Side-chain swaps in a nanobody against inositol monophosphatase

The target was inositol monophosphatase from Oceanospirillales.

Target sequence: MQPLVNLALRAARNAGQDLVRSLDRFDPYQSSDQEKSKFVADCAIGLEKSIIFELKNACPEDSYQGRETGFHSPAEGTPRNQWQICVIDDLVNFRVGLPDFAIIVSYIVNGKTEHTVVINPMNGDEFSASRGRGAQLNNRRLRCGQLREINQALIGFKTPNHTEGERAFENRQKITSLISQANDVRALGSSVLMMAYTAADRLHGAMLCDMDEFSLNAGSLIAHEAGCLTANLTGQPLIKAPADILVANPRLLKELIQKV

Starting nanobody, numbered sequentially like the target: EVQLQASGGGLVQAGGSLRLSCAASRSLSSFFTMGWYRQAPGKQRELVASISSSGYTNYPDSVKGRFAISRDNAENTVYLQMNSLKPEDTAVYYCNTVTFRGQQFWGQGTQVTVSS

Predicted complex (target, then binder):
């Protein structure tokens, strides 16, 4: 629904402006590790509450799921649909001062992502998508590319969260295989932004370990509405968070599944 | 690797109190969120309290007002104060930490048994 996307964009922009102002006033070179950790959490939690407050005023019958603040009951009645909010993806990039992170606001209807917005407040990228109505970056319709050859592709990746365990070991082996076969690779930090970049043909594909529900739902809608496909690392299309995923145009995705 | 050692469980009569402790092998500044979960036999593990690096706390309605999470950064320890205990609170309690990268670490459980 166009009105709900406009509402989500406004809420995300307002939070983004506040986040940039908070960063301008924070001096990481004069801060302890504890002060940095507190600053990151204050930003993520505080702005998540602000977004939810704004959305509740417009949509009092919906429920809200914040990555940091959890479940929020509707102000009125029984829950109809759900909003999902994440203020900072990736938290590590934000903490260390790398400007590649996003605010995510999604609307869920019957368990499926109906609308999403993903903005990077540091560079002005505003991605949005609606089920069956396409994906956009700012005012431009997104279409993924048609490149099919892994050896010509720029592929994003996100390493496993853990260094130990059979799954993490296997996934690192797949990342090594990817590095050896791709034209080039990028480890940018934010999984949702790497999915959006794939939708925008800034990356040709991505292999993303340990995606959470917020990033997966938002990134998948943007990617699918731009003509990309997703699969797990064994090539199956049904993906539930936490998830390891591949995203690319259909031809390149087939090659990634077969060769990686 | 992060090791978490949970302690303080035991047997208590309904209406009683217990305090759980979770000592971390790493500075608490390494974690975005710290928390306590519980699992009763045949049920899924559920959150009972969390605390962020900002001190923001979350509780489900089932324990709100009765349980309080806190931390001691100097001792790298997270606490759960459990008051007004009910038989329904009987479970194995696990401490948990989550890094800024999203890595989760779990302690060994400590049994809490509340007799009627």
């Amino acid at each position: 629904m166009q009105p709900l996307v406009n509402l989500a964009l406004r809420a995300a922009r307002n939070a983004g402006q506040d986040l940039v102002r908070s960063l301008d006033r924070f001096d990481p070179y004069q801060s302890s590790d504890q002060e940095k950790s507190k600053f990151v959490a204050d930003c993520a939690i505080g702005l998540e509450k602000s977004i939810i407050f704004e959305l509740k005023n417009a949509c009092p019958e919906d429920s809200y799921q914040g990555r940091e603040t959890g479940f929020h009951s509707p102000a009125e009645g029984t829950p109809r649909n759900q909003w999902q909010i994440c203020v900072i993806d990736d938290l590590v990039n934000f903490r260390v001062g790398l400007p590649d992170f996003a605010i995510i606001v999604s609307y869920i209807v019957n368990g499926k992502t109906e609308h999403t917005v993903v903005i990077n407040p540091m560079n002005g990228d505003e991605f949005s998508a609606s089920r069956g109505r396409g994906a956009q970056l700012n005012n431009r319709r997104l279409r993924c590319g048609q490149l099919r050859e892994i050896n010509q592709a720029l592929i994003g990746f996100k390493t496993p969260n853990h260094t130990e365990g059979e799954r993490a070991f296997e996934n690192r082996q797949k990342i090594t295989s990817l590095i050896s076969q791709a034209n080039d690779v990028r480890a940018l930090g934010s999984s949702v932004l790497m999915m959006a970049y794939t939708a925008a043909d800034r990356l040709h594909g991505a292999m993303l370990c340990d995606m959470d529900e917020f990033s997966l739902n938002a990134g998948s809608l943007i990617a699918h509405e731009a003509g990309c496909l997703t699969a797990n690392l064994t090539g199956q299309p049904l993906i539930k968070a936490p998830a390891d995923i591949l995203v690319a145009n259909p031809r390149l995705l087939k090659e990634l599944i077969q060769k990686v | 690797e992060v090791q978490l050692q949970a302690s303080g469980g035991g047997l208590v009569q309904a209406g009683g109190s217990l305090r759980l402790s979770c000592a971390a092998s790493r500075s608490l500044s390494s974690f975005f969120t710290m928390g306590w979960y519980r699992q009763a036999p045949g049920k899924q593990r559920e959150l009972v309290a969390s605390i962020s690096s900002s001190g923001y706390t979350n509780y489900p309605d089932s324990v709100k007002g009765r349980f309080a999470i806190s931390r001691d950064n100097a001792e790298n320890t997270v606490y759960l104060q459990m008051n007004s205990l009910k038989p329904e609170d009987t479970a194995v309690y696990y401490c948990n930490t989550v890094t800024f990268r999203g890595q989760q670490f779990w302690g060994q459980g400590t049994q809490v048994t509340v007799s009627s």

All structures and outcomes here were computed, so experiments might show different effects on binding.

Step 1. Ser29Asp, in the binder's CDR1, was predicted to fall far behind the incumbent, the starting design. The serine had rested against target Asp33 and Gln34, with its backbone hydrogen-bonded to target Ser37. The variant could not be placed reliably on the target. A negative charge beside Asp33 was a plausible cause.

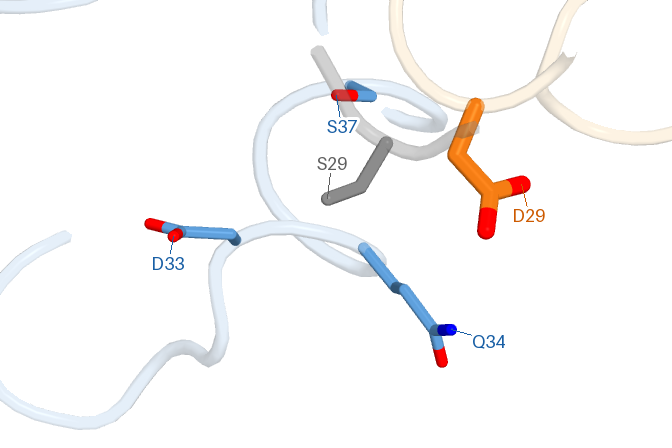
Ser29Asp beside target Asp33, Gln34 and Ser37, with the old side chain gray, the new one orange and target residues blue. Dashes in these pictures mark polar contacts in a single prediction; the text follows the consensus of the predictions, so the two can differ.

Step 2. Tyr56Arg, in CDR2, amounted to a large predicted setback. The tyrosine had lain against target Ile45, Lys49 and Thr69, and the variant had no dependable bound structure. Arginine probably suited this patch poorly because it removed a broad ring and brought positive charge toward Lys49.

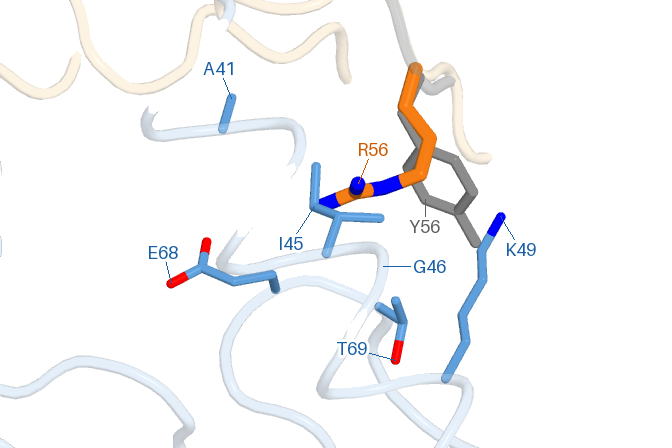
Tyr56Arg, overlaid on the earlier design's pose, with target residues including Ile45, Lys49 and Thr69.

Step 3. The outcome of Ser29Asp/Phe100Leu was a large loss of predicted binding. Phe100, in the binder's CDR3, had nestled among target Ser37, Val40, Leu91 and Arg95, and the variant's placement was uncertain. Leucine might have filled that space less well, but Ser29Asp alone had done similar damage, so the leucine could not be judged.

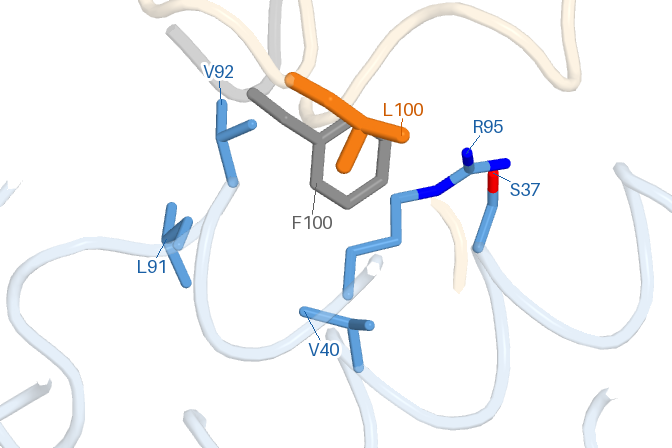
Phe100Leu, overlaid on the earlier design's pose, among target Ser37, Val40, Leu91, Val92 and Arg95.

Step 4. Gly102Asn, in CDR3, gave a gain in predicted affinity and became the incumbent. Glycine and asparagine alike only grazed target Asn161, while binder Phe32 lost its contact with target Val40. The contacts did not explain the gain.

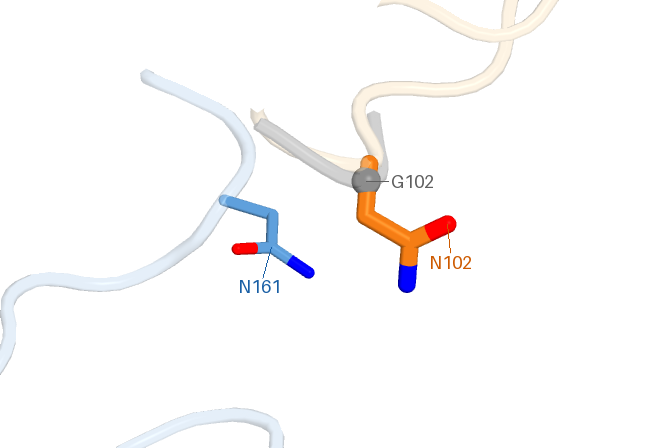
Gly102Asn beside target Asn161.

Step 5. With Ser52Pro in CDR2, the binder was expected to bind far more loosely than the incumbent. The serine had only brushed target Ala41 and Ile45, yet the variant yielded no trustworthy complex. Proline restricts the backbone and lacks an amide hydrogen, so it may have distorted the base of the loop.

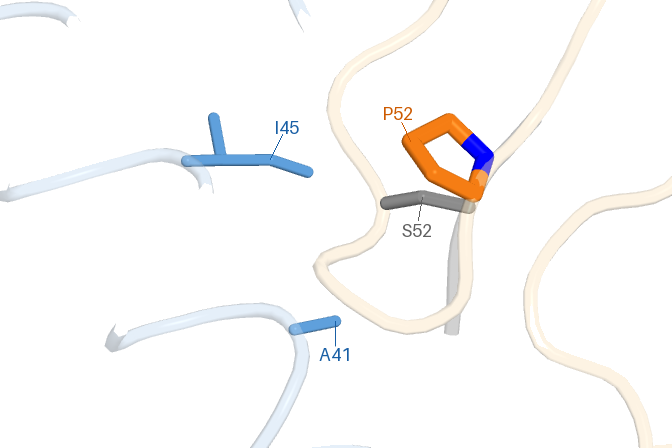
Ser52Pro, overlaid on the earlier design's pose, near target Ala41 and Ile45.

Step 6. Ser29Asp, now tried alongside Asn102, was predicted to come out behind the incumbent. The aspartate kept the serine's contact with target Gln34 and backbone hydrogen bond to Ser37, but no longer touched Asp33, consistent with repulsion between the acids. Binder Asn73 also left target Gln34. Binder Phe32 regained target Val40, and binder Ser53 and Asn58 bonded to the target backbone at Ser37 and Thr69, respectively, but these gains did not compensate.

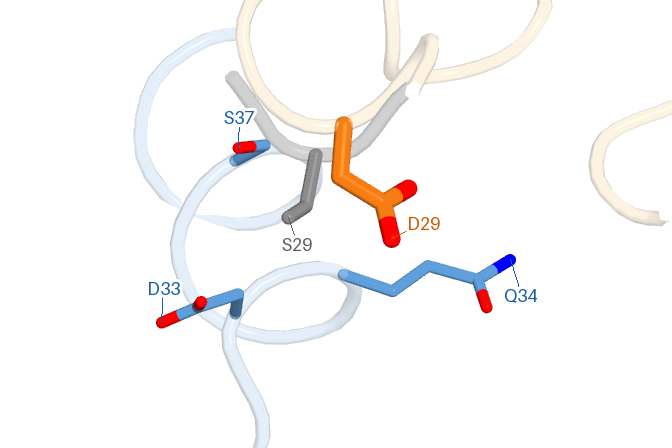
Ser29Asp with target Asp33, Gln34 and Ser37.

Step 7. Ser52Phe/Asn58Lys, both in CDR2, amounted to a predicted improvement, and the pair was carried forward. Where serine had scarcely reached the target, Phe52 lay against its Ile45 and Glu68. Binder Asn58 had by then only skimmed target Thr69, whereas lysine pressed against it and hydrogen-bonded to the backbone of Glu68. Binder Ser53 also gained a bond to the backbone of target Ser37. The longer side chains seemed to fill a gap, although neither could be credited separately.

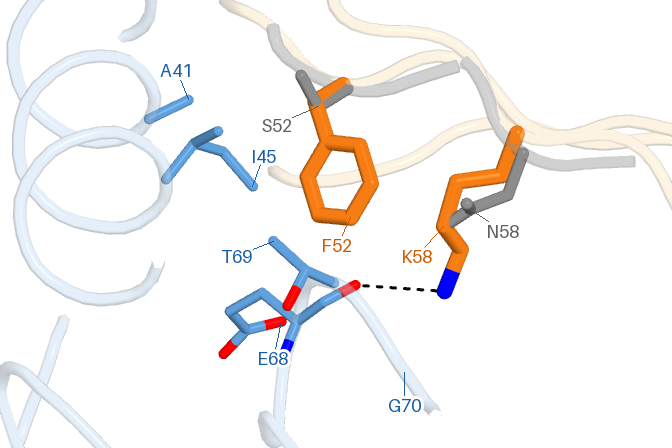
Ser52Phe/Asn58Lys with target residues including Ile45, Glu68 and Thr69.

Step 8. The outcome of Asn102Gly was no real change in predicted binding, and the incumbent kept Asn102. Either residue made only glancing contact with target Asn161, though with glycine, binder Arg101 lost touch with target Val92. The benefit seen in step 4 may therefore have depended on the rest of the binder.

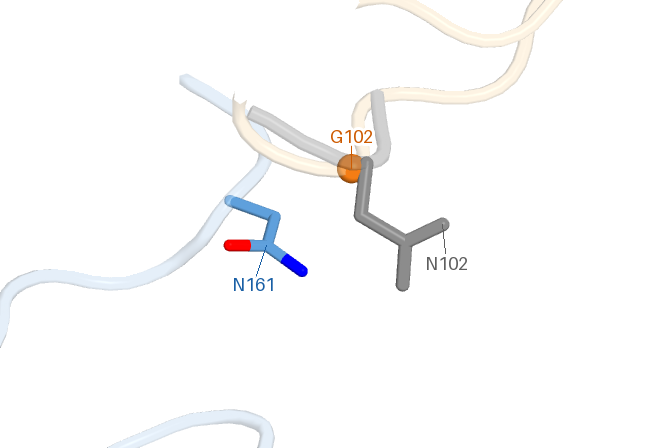
Asn102Gly next to target Asn161.

Step 9. Phe32Leu, in CDR1, gave a loss of predicted affinity. The phenyl ring had spanned target Ala41, Ala44, Glu68 and Leu91, whereas leucine held only Ala41. Hydrophobic character alone was apparently not enough without the ring's reach and flat shape.

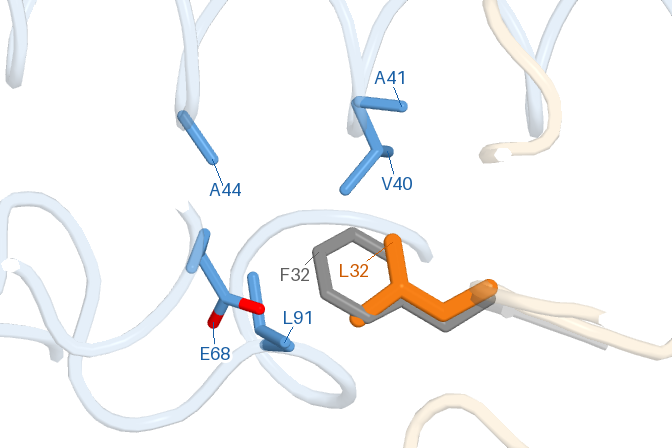
Phe32Leu among target Val40, Ala41, Ala44, Glu68 and Leu91.

Step 10. With Gln103Arg in CDR3, the binder was expected to bind about as tightly as the incumbent, which was retained. Like glutamine, arginine leaned on target Asn161 and hydrogen-bonded to its backbone, a role open to either long polar side chain. Binder Glu1 moved away from the like charge of target Glu164, but binder Phe32 lost target Ala44 and binder Arg101 lost its bond to the backbone of target Pro160. These changes may have cancelled out.

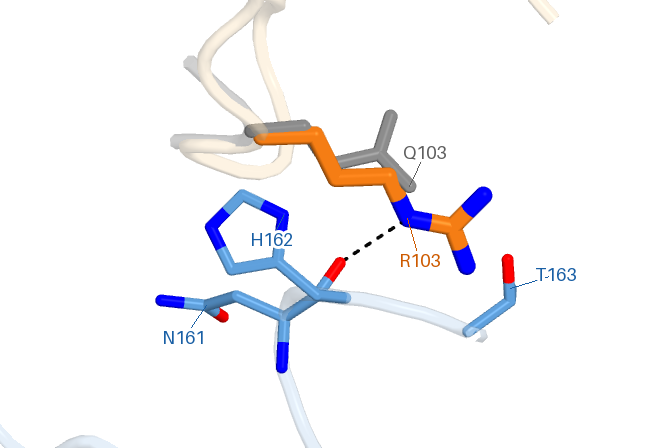
Gln103Arg with target Asn161, His162 and Thr163.

Step 11. Phe52His/Tyr56Asn was predicted to finish far behind the incumbent. Histidine preserved the phenylalanine's contacts with target Ile45 and Glu68 and added a hydrogen bond to Glu68. Asparagine kept target Ile45 but gave up the tyrosine's contacts with Lys49 and Thr69, and binder Phe32 lost target Ala44. The lost packing probably outweighed the new bond, although the swaps were not tested apart.

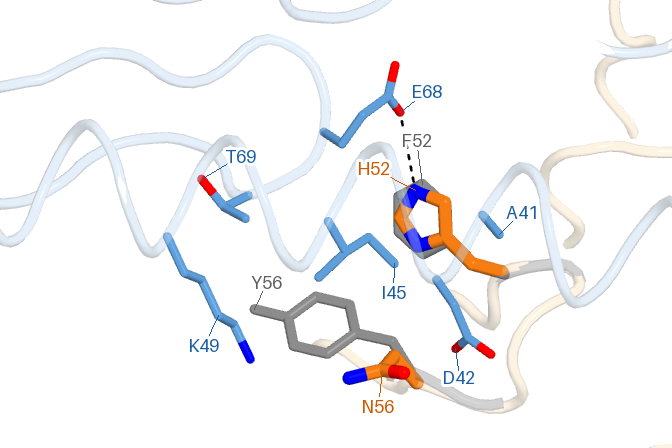
Phe52His/Tyr56Asn with target residues including Ile45, Lys49, Glu68 and Thr69.

Step 12. Phe32Ser/Gln104Ile amounted to a severe predicted setback, with no credible bound arrangement. Serine was presumably too small to replace the ring between target Ala41, Ala44, Glu68 and Leu91. Gln104, in the binder's CDR3, had bonded to target His162 through its backbone, which isoleucine could in principle also do. That made position 32 the likelier cause, without proving it.

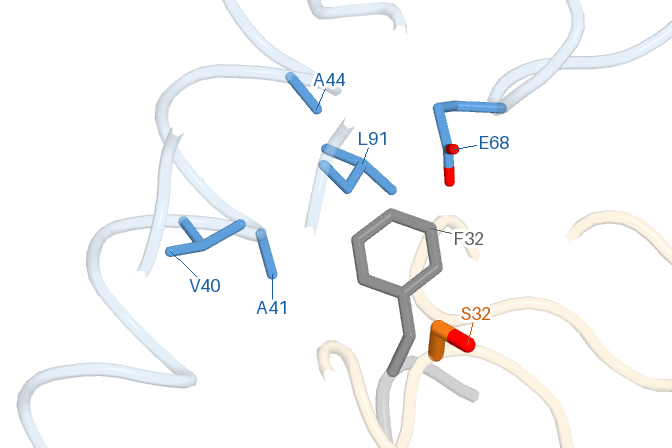
Phe32Ser amid target Val40, Ala41, Ala44, Glu68 and Leu91.

Step 13. The outcome of Phe32Ile was a loss of predicted binding. Isoleucine kept target Leu91 but surrendered Ala41, Ala44 and Glu68. Leucine had held the opposite side of the same site, which suggested that neither branched side chain could bridge it as the ring did.

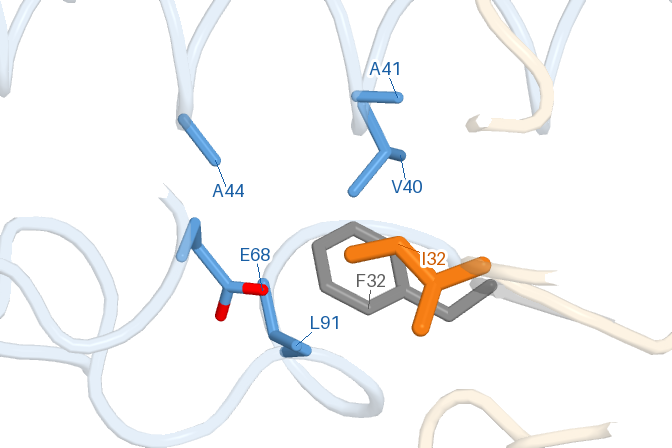
Phe32Ile with target Val40, Ala41, Ala44, Glu68 and Leu91.

Step 14. Ser53Ala/Phe100Asp gave a steep drop in predicted affinity. Ala53, in CDR2, still touched target Ser37 but lacked the hydroxyl that had bonded to its backbone. Asp100 formed a salt bridge with target Arg95 while abandoning the ring's contacts with Ser37, Val40 and Leu91. Binder Ser29 lost its contact with target Asp33 and its bond to Ser37, and binder Phe32 lost target Ala44. The salt bridge, with new packing of binder Gln104 on target His162, seemed poor compensation, though the blame could not be divided between the swaps.

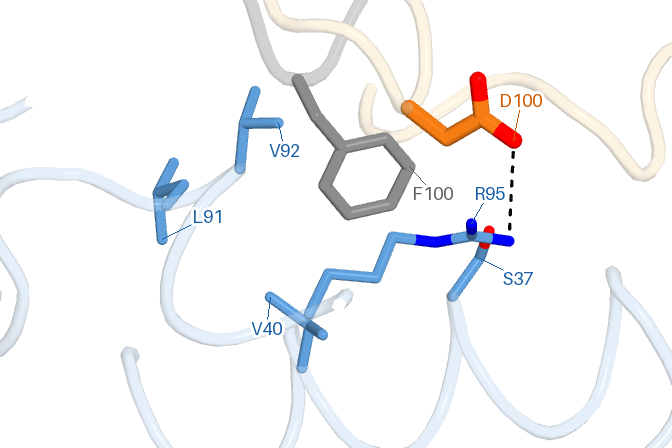
Phe100Asp among target Ser37, Val40, Leu91, Val92 and Arg95.

Step 15. With Phe32Tyr, the binder was expected to bind more tightly, and this variant became the incumbent. Tyrosine no longer lay against target Ala44, but it kept Ala41, Glu68 and Leu91 and added a hydrogen bond to Glu68. The gain probably came from giving the acid a hydroxyl partner while keeping the ring that spanned the site.

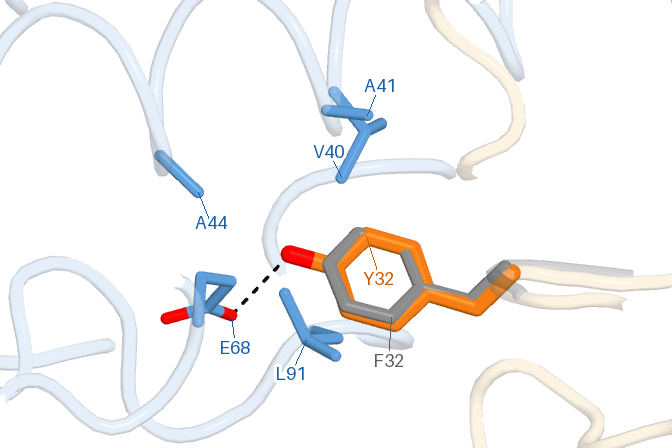
Phe32Tyr with target Val40, Ala41, Ala44, Glu68 and Leu91.

Step 16. Tyr56Pro/Lys58Leu was predicted to land far behind the incumbent. Tyrosine had covered target Ile45 and Lys49, whereas proline merely brushed Asp42 and Ile45. Leucine settled against target Ile45 and Thr69 but could not make the lysine's hydrogen bond to the Glu68 backbone. The whole binder shifted, bringing its Phe52, Ser54 and Phe105 against target Ala41, Lys38 and His162, respectively, and detaching its Ser29 from target Asp33, Gln34 and Ser37. Together, the CDR2 swaps thus appeared to unseat CDR1.

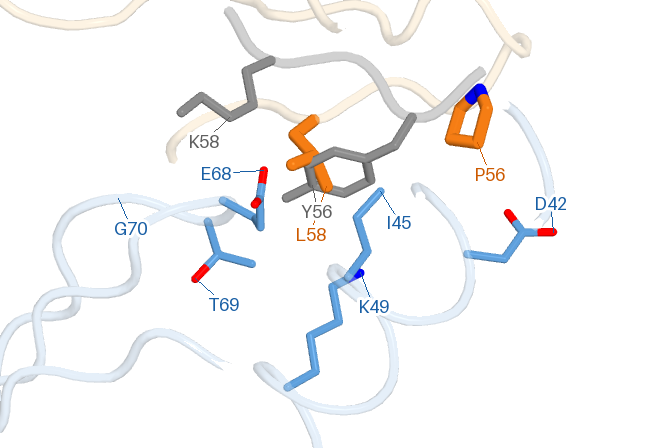
Tyr56Pro/Lys58Leu with target residues including Asp42, Ile45, Lys49, Glu68 and Thr69.

Step 17. Ser29Met/Tyr32Trp amounted to a large predicted setback, and the variant could not be positioned reliably. Methionine replaced a small residue fitted against target Asp33, Gln34 and Ser37, while tryptophan enlarged the ring and removed the hydroxyl offered to target Glu68. Either swap might have crowded the interface.

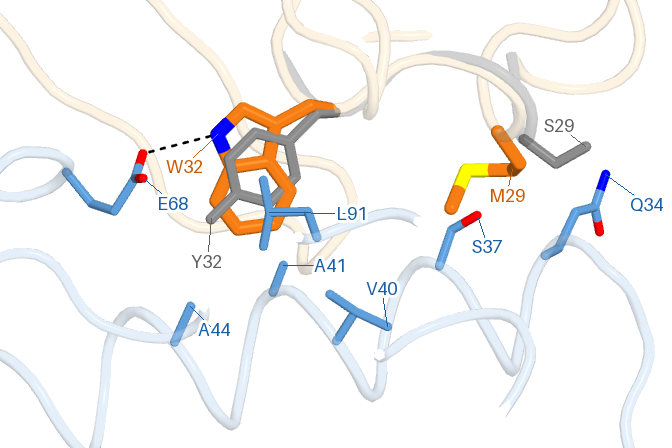
Ser29Met/Tyr32Trp with target residues including Gln34, Ser37, Ala41, Glu68 and Leu91.

The best design overall was the incumbent from step 15, carrying Phe32Tyr/Ser52Phe/Asn58Lys/Gly102Asn. It was predicted to bind far better than the starting nanobody, and its interface was modelled with confidence.

Final sequence: EVQLQASGGGLVQAGGSLRLSCAASRSLSSFYTMGWYRQAPGKQRELVASIFSSGYTKYPDSVKGRFAISRDNAENTVYLQMNSLKPEDTAVYYCNTVTFRNQQFWGQGTQVTVSS

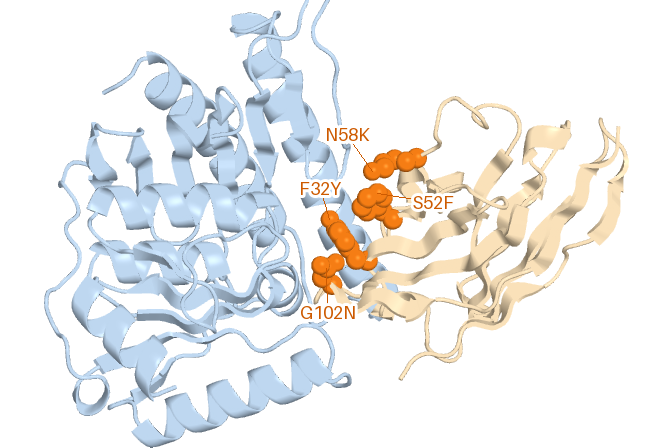
The final complex, with the target pale blue, the binder pale orange and the side chains that differ from the start as orange spheres.

Against this target, the predictions favored aromatic rings over the helical surface, supported by well-placed hydrogen bonds. The clearest preference was at binder position 32, where tyrosine spanned target Ala41 and Leu91 and bonded to Glu68. Binder Tyr56 covered target Ile45 and Lys49, and binder Phe100 covered target Ser37, Val40 and Arg95. Every variant lacking either ring fared much worse, although position 100 was never changed alone. Binder Phe52 and Lys58 were favored as a pair, the ring against target Ile45 and Glu68 and the lysine reaching the Glu68 backbone.

The predictions also favored keeping small, neutral serines at binder positions 29 and 53, both bonded to target Ser37. Binder Arg101 and Gln103 held the target backbone at Pro160 and Asn161, with arginine tolerated at 103 and only an inconsistent preference for asparagine at 102. They disfavored an acid at binder position 29, branched aliphatic residues at 32, arginine at 56 and the prolines tried in CDR2. Above all, they favored adding a polar contact while preserving packing, since variants that gained a hydrogen bond or salt bridge but gave up a ring's coverage came out far behind.